A minibinder against a Streptomyces nucleic acid-binding protein

The surface covered by the binder in this study lay on the helices of a nucleic acid-binding protein from Streptomyces, where small nonpolar and hydroxyl-bearing side chains were interspersed with charged ones.

Target sequence: MATTYEFPSDLLAGQEELHQVRAELSALLKRLPWSVEPMDGFSDDTGWRKVERPASPGWTEDEQAEVEKLRRREHELTVFVSTHRFWAEVAAADRVEARSRLKHVHETAAEGE

Starting binder sequence: MSREEYEAIVPSMPLEEMEEIVRRFAKKYGAKRLAERLLRELRKGNSKEVRIRIFLIWYYYLD

Predicted structure:
């Protein structure tokens, strides 16, 4: 018996947006200073290893708001996708595979990896 | 993943789904003794922490 999943369009759209939000959040965090709050830098070379860290200007209010917006949307989409009513239509023994297929829906569907 | 996320998601996953995650984990990684321990804890019926850890195994390690 073929195990083929036809995901509802709202579920597919949610997964697609989740992927995009995660990519945007990752790119934004990469560009931001290492700390949200302003922090002095320091350098301590008193042991067998050097410890140093550049000063951080912290994040602006706009940067904090953008990260919060993306995290909130990520959380909403993760819960929406994971608790979608579609899963109740999939036999419990098959749900692990079905969830994995949705998670990877935008990747090449190569079974022979 | 935040506490709010997995506290919303994990209750929606029936026991049988959690057991399948553990079986796939054991098969993929050869972790029979760990899987037996996880199944024992899961079947005690009150371990929210164990259910969360099993979900995270799926989320991060099975695909």
């Amino acid at each position: 018996m073929a195990t083929t999943y036809e995901f509802p369009s709202d579920l597919l759209a949610g997964q697609e947006e989740l992927h995009q939000v995660r990519a945007e959040l990752s790119a934004l965090l990469k560009r931001l200073p290492w700390s949200v709050e302003p922090m002095d830098g320091f350098s301590d070379d008193t042991g067998w290893r050097k410890v140093e860290r550049p000063a951080s200007p912290g994040w602006t209010e706009d940067e904090q708001a953008e990260v919060e917006k993306l995290r909130r949307r990520e959380h909403e989409l993760t819960v929406f996708v994971s608790t979608h009513r579609f899963w109740a239509e999939v036999a419990a023994a098959d749900r692990v595979e079905a969830r994995s297929r949705l998670k990877h829906v935008h990747e090449t569907a190569a079974e022979g990896e | 993943m935040s506490r709010e996320e997995y506290e919303a998601i994990v209750p929606s996953m029936p026991l049988e789904e959690m057991e399948e995650i553990v079986r796939r984990f054991a098969k993929k990684y050869g972790a029979k003794r760990l899987a037996e321990r996880l199944l024992r804890e899961l079947r005690k019926g009150n371990s929210k922490e164990v259910r969360i850890r099993i979900f995270l195994i799926w989320y991060y390690y099975l695909d």

All structures and binding effects described here were computed, and none was measured in a laboratory. Each mutant was made from the working design, meaning the best design so far, and compared with it. The first working design was the 63-residue starting binder, which could not be placed reliably on the target.

1. For the I9->R mutant, predicted binding to the target deteriorated. The substitution replaced a branched hydrocarbon in the binder's first helix with a long, positively charged side chain. Neither version had a dependable pose, so no particular contact could be blamed.

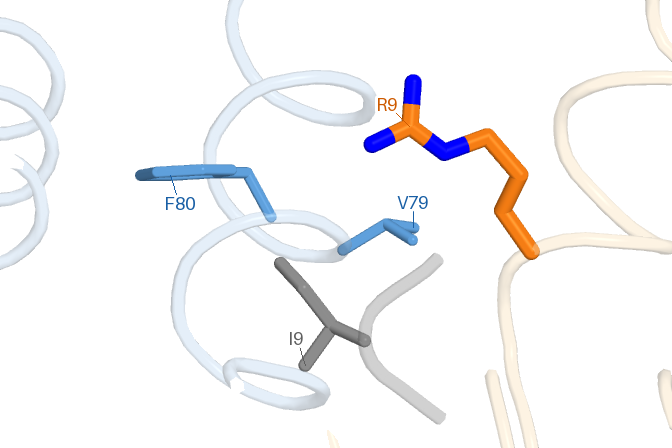
I9->R near target V79 and F80, with the old binder laid onto the new pose, the old side chain in gray, the new one in orange and target residues in blue. Here and below, any dashes link polar atoms that lie close in one sampled model; a bond that most other predictions lack is treated as absent in the text.

2. S2->E was predicted to impair binding. A small hydroxyl side chain in the binder's N-terminal loop became a larger, acidic one. The binder's placement remained uncertain, leaving the loss unexplained.

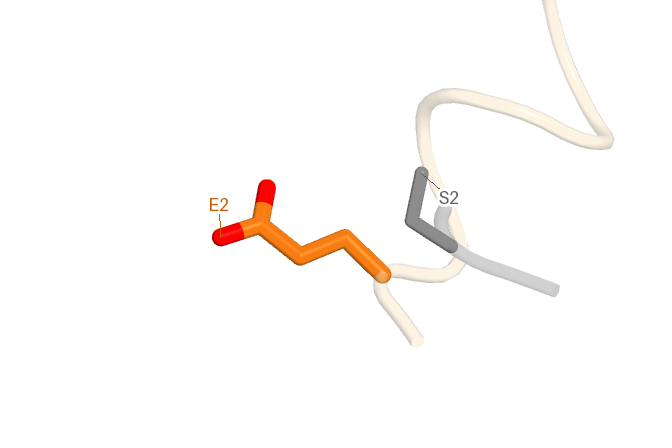
S2->E, with the old binder laid onto the new pose and no target residue close enough to draw.

3. On the modelled evidence, E17->F was a loss for binding. The binder's second helix gave up a negative charge for an aromatic ring. Either change might have mattered, but there was no trustworthy interface from which to judge.

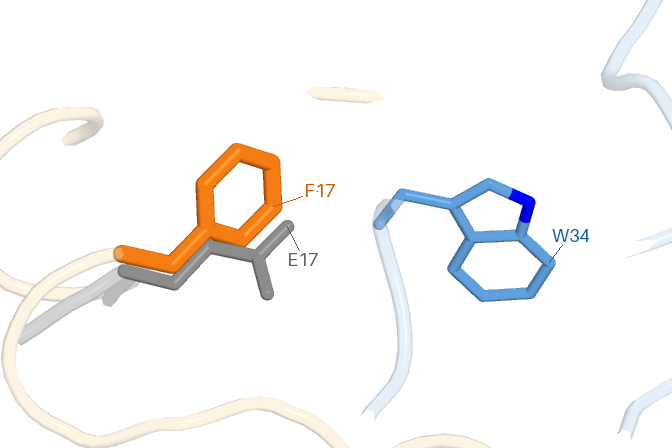
E17->F near target W34, with the old binder superimposed on the new pose.

4. With I9->A, computed binding weakened. Alanine generally suits a helix, but it removed most of the nonpolar bulk at this binder position. Whether that bulk had touched the target could not be established.

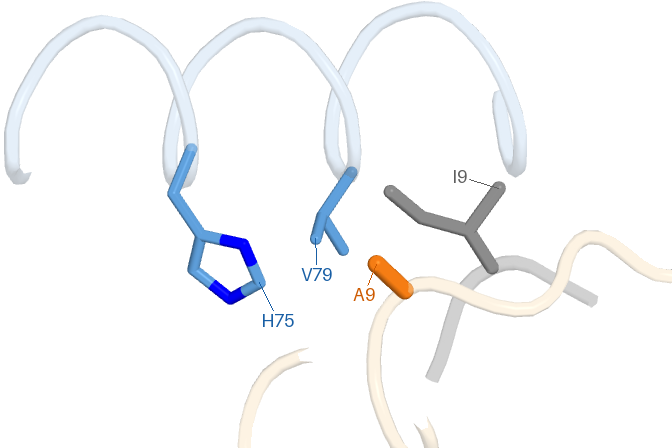
I9->A near target H75 and V79, with the old binder laid onto the new pose.

5. R24->H impaired predicted binding. A flexible, positive side chain in the binder's second helix became a shorter, mostly neutral ring. Reach and charge changed together, and the poses were too doubtful to implicate either.

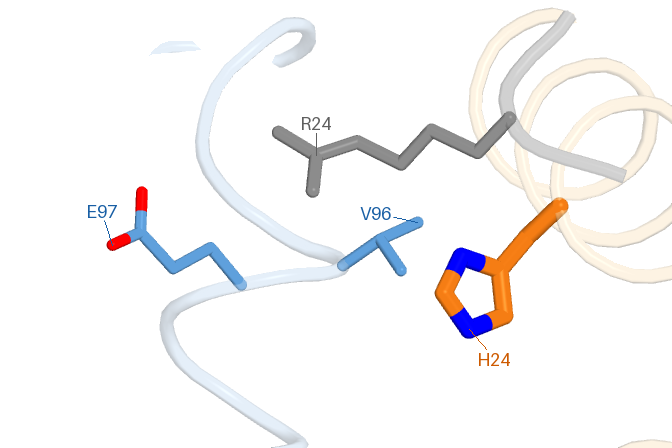
R24->H with target V96 and E97.

6. As modelled, I9->L counted as a loss for binding. Leucine kept the size and nonpolar character of isoleucine while moving its branch point. This suggested that shape mattered at binder position 9, although no reliable contacts supported the inference.

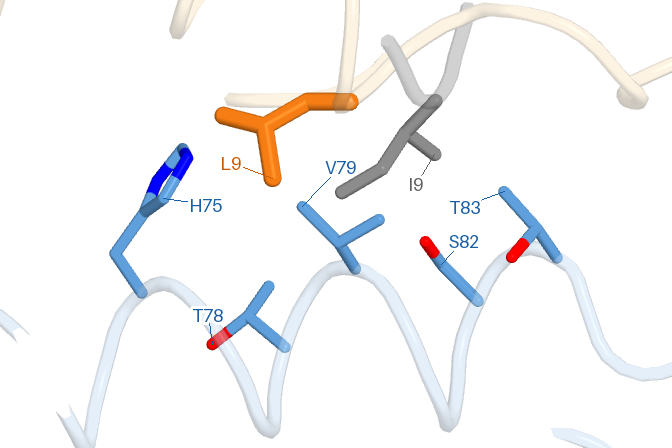
I9->L with target H75, T78, V79, S82 and T83.

7. For the W58->M mutant, binding was expected to deteriorate. The binder's fourth helix exchanged a broad, rigid indole ring for a slender, flexible chain. Reduced packing surface was a plausible cause, but the binding geometry was still unresolved.

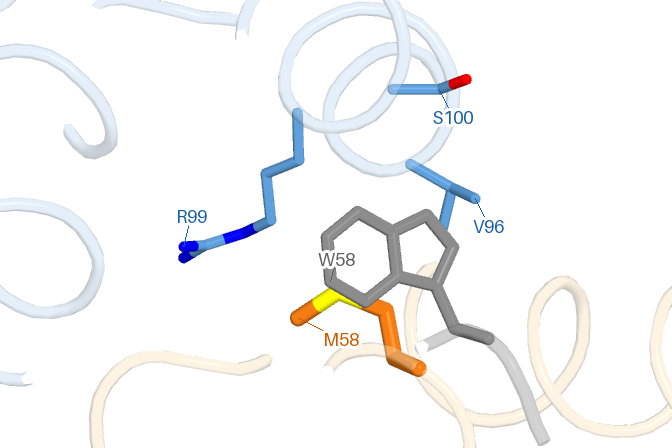
W58->M with target V96, R99 and S100.

8. I9->S was computed to impair binding, again without a settled pose. Small, polar serine thus joined arginine, alanine and leucine in falling short of isoleucine, consistent with a preference for a bulky nonpolar side chain branched close to the backbone.

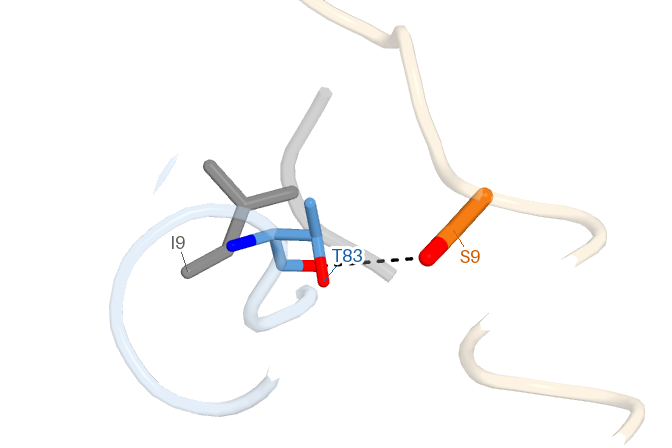
I9->S near target T83, with the old binder superimposed on the new pose.

9. Judged by the prediction, E17->D was a setback for binding. The binder kept its negative charge on a side chain shorter by one methylene group. Charge alone therefore seemed insufficient here, though no target partner could be assigned with confidence.

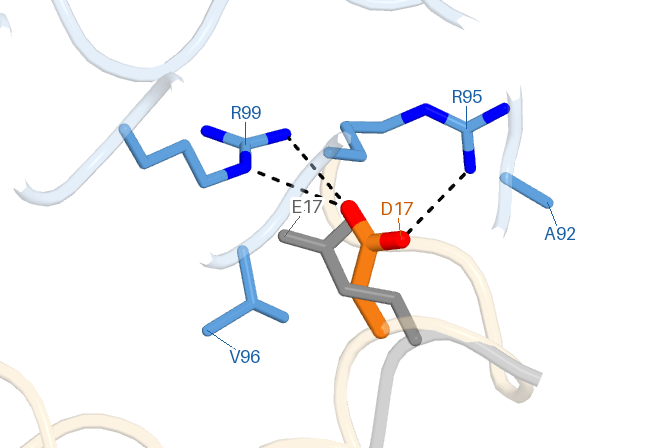
E17->D with target A92, R95, V96 and R99.

10. For the I21->T mutant, modelled binding declined. Threonine preserved the branching at this position in the binder's second helix but was smaller and more polar. The uncertain placements could not show whether packing within the binder or against the target had suffered.

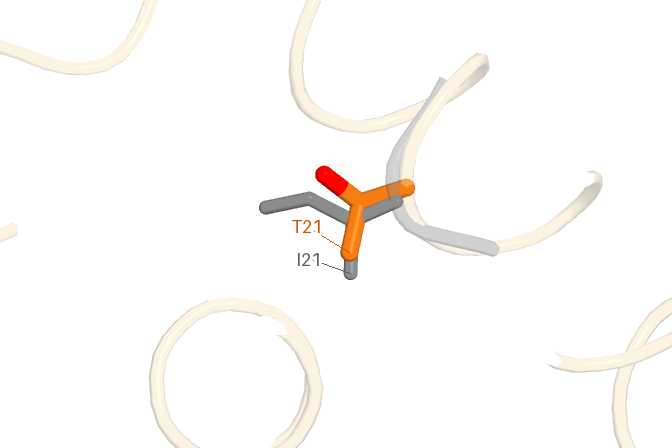
I21->T, with the old binder laid onto the new pose and no target residue near enough to show.

11. A8->R made little difference to predicted binding. The binder's first helix apparently tolerated a long, charged side chain here, but gained no well-defined pose from it. The starting binder remained the working design.

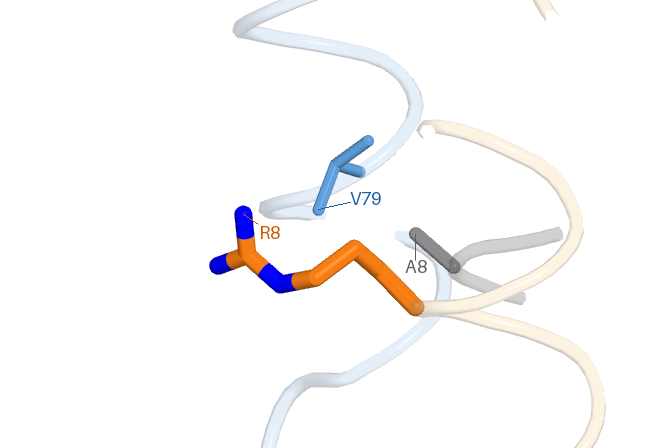
A8->R with target V79.

12. On the computed evidence, Y59->E was a gain for binding. With tyrosine at this position in its fourth helix, the binder had lacked a reliable placement. The new glutamate lay against target R22 and formed a salt bridge with it. Pairing a carboxylate with the positive arginine plausibly helped to fix the binder's orientation in a way that neutral tyrosine could not. This mutant became the working design.

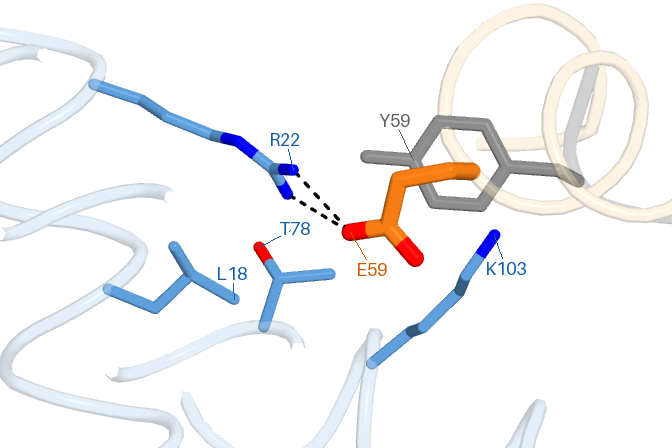
Y59->E with target L18, R22, T78 and K103.

13. For the P14->A mutant, predicted binding improved greatly. Proline, in the loop between the binder's first and second helices, had only grazed target R95, and alanine made similarly light contact with target A92 and R95. So small a difference did not explain so large a gain. Because proline restricts the backbone and lacks an amide hydrogen, its removal may have let the neighbouring helices settle more favorably. The substitution was carried forward alongside E59.

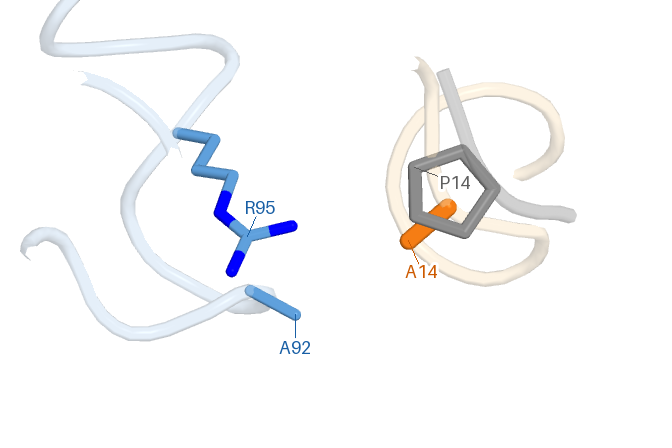
P14->A with target A92 and R95.

14. E17->D, now made in the new working design, was predicted to impair binding severely. Binder E17 had rested against target R95 and formed salt bridges with both R95 and R99. Aspartate kept the R95 interactions and added contact with target V96, but lost the bridge to R99. Elsewhere, binder E5 lost its packing against target V79, as did binder I9 against target S82. The shorter acid probably could not span both arginines, and the binder may have shifted as a result. A need for both charge and reach would also fit the earlier losses with phenylalanine and aspartate. E17 was retained.

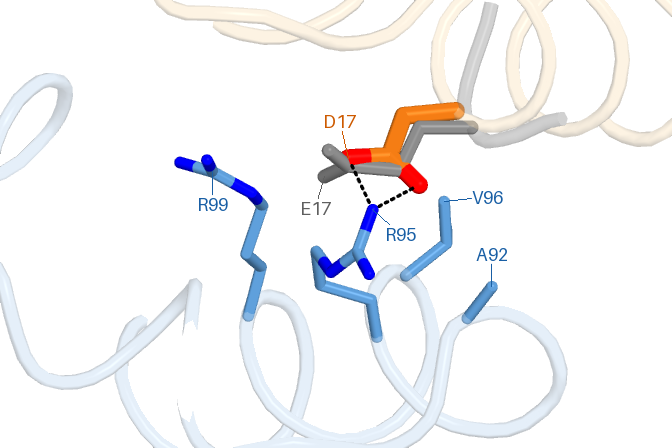
E17->D with target A92, R95, V96 and R99.

15. As modelled, L56->K represented a gain for binding. Neither leucine nor lysine at this position in the binder's fourth helix made persistent contact with the target, so the interface offered no direct explanation. Lysine may have suited the local solvent exposure or the binder's own charges better. The substitution joined the working design.

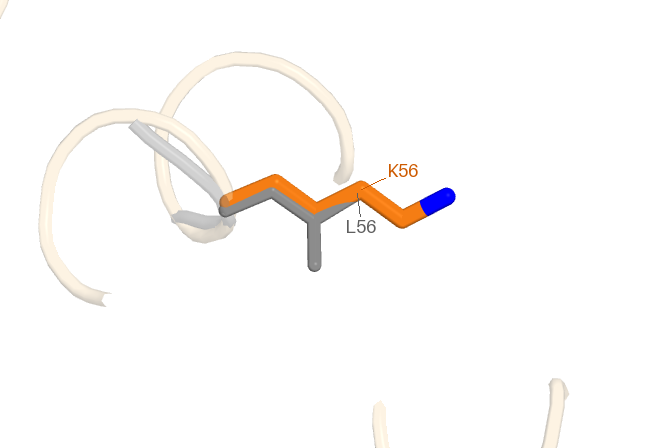
L56->K, with no target residue close enough to draw.

16. For the L62->Y mutant, computed binding deteriorated. Leucine, in the binder's C-terminal loop, had made a backbone hydrogen bond with target K103, whereas tyrosine merely brushed that residue. The larger ring may have moved the loop out of hydrogen-bonding position, an indirect way for a side chain to disturb a backbone interaction. L62 was kept.

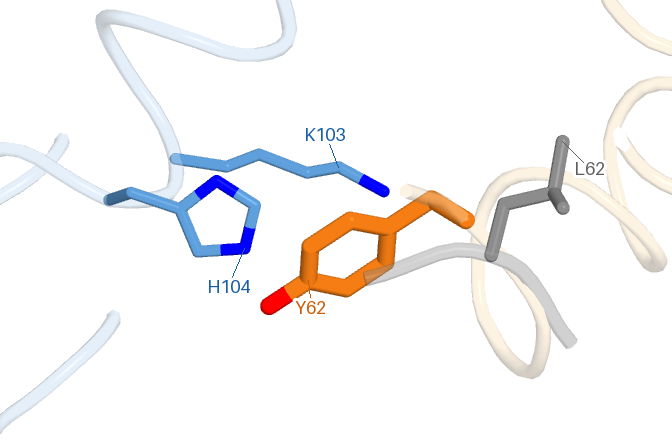
L62->Y with target K103 and H104.

The best design overall carried P14->A + L56->K + Y59->E. Its predicted binding was far better than that of the starting binder, and its interface was modelled with confidence.

Final binder sequence: MSREEYEAIVPSMALEEMEEIVRRFAKKYGAKRLAERLLRELRKGNSKEVRIRIFKIWEYYLD

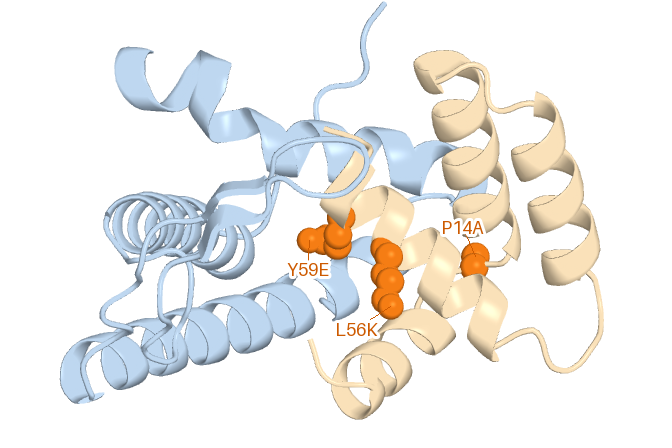
The whole final complex, with the target in pale blue, the binder in pale orange and the side chains from P14->A + L56->K + Y59->E as orange spheres.

Taken together, the predictions favored a binder that met the target's arginines with well-placed glutamates: E59 for target R22, and E17 for target R95 and R99. They also favored alanine over proline at binder position 14 and lysine over leucine at 56, apparently for reasons beyond direct contact.

Packing supplied much of the remaining interface. Binder I9 lay against target V79, S82 and T83, in a patch also covered by binder M1, E5, S12 and F55. Binder E16 met target A92 and A93, while binder E20, I21, R24 and W58 gathered around target V96. W58 extended across target R99, S100 and K103 and, like binder L62, made a backbone hydrogen bond with K103.

Among the side chains tried, the predictions favored nonpolar, branched isoleucine at binder positions 9 and 21, long arginine at 24, broad tryptophan at 58 and leucine at 62. The changes to avoid were shortening or removing the acid at 17, reshaping I9, shrinking the side chains around target V96, and placing glutamate at 2 or tyrosine at 62.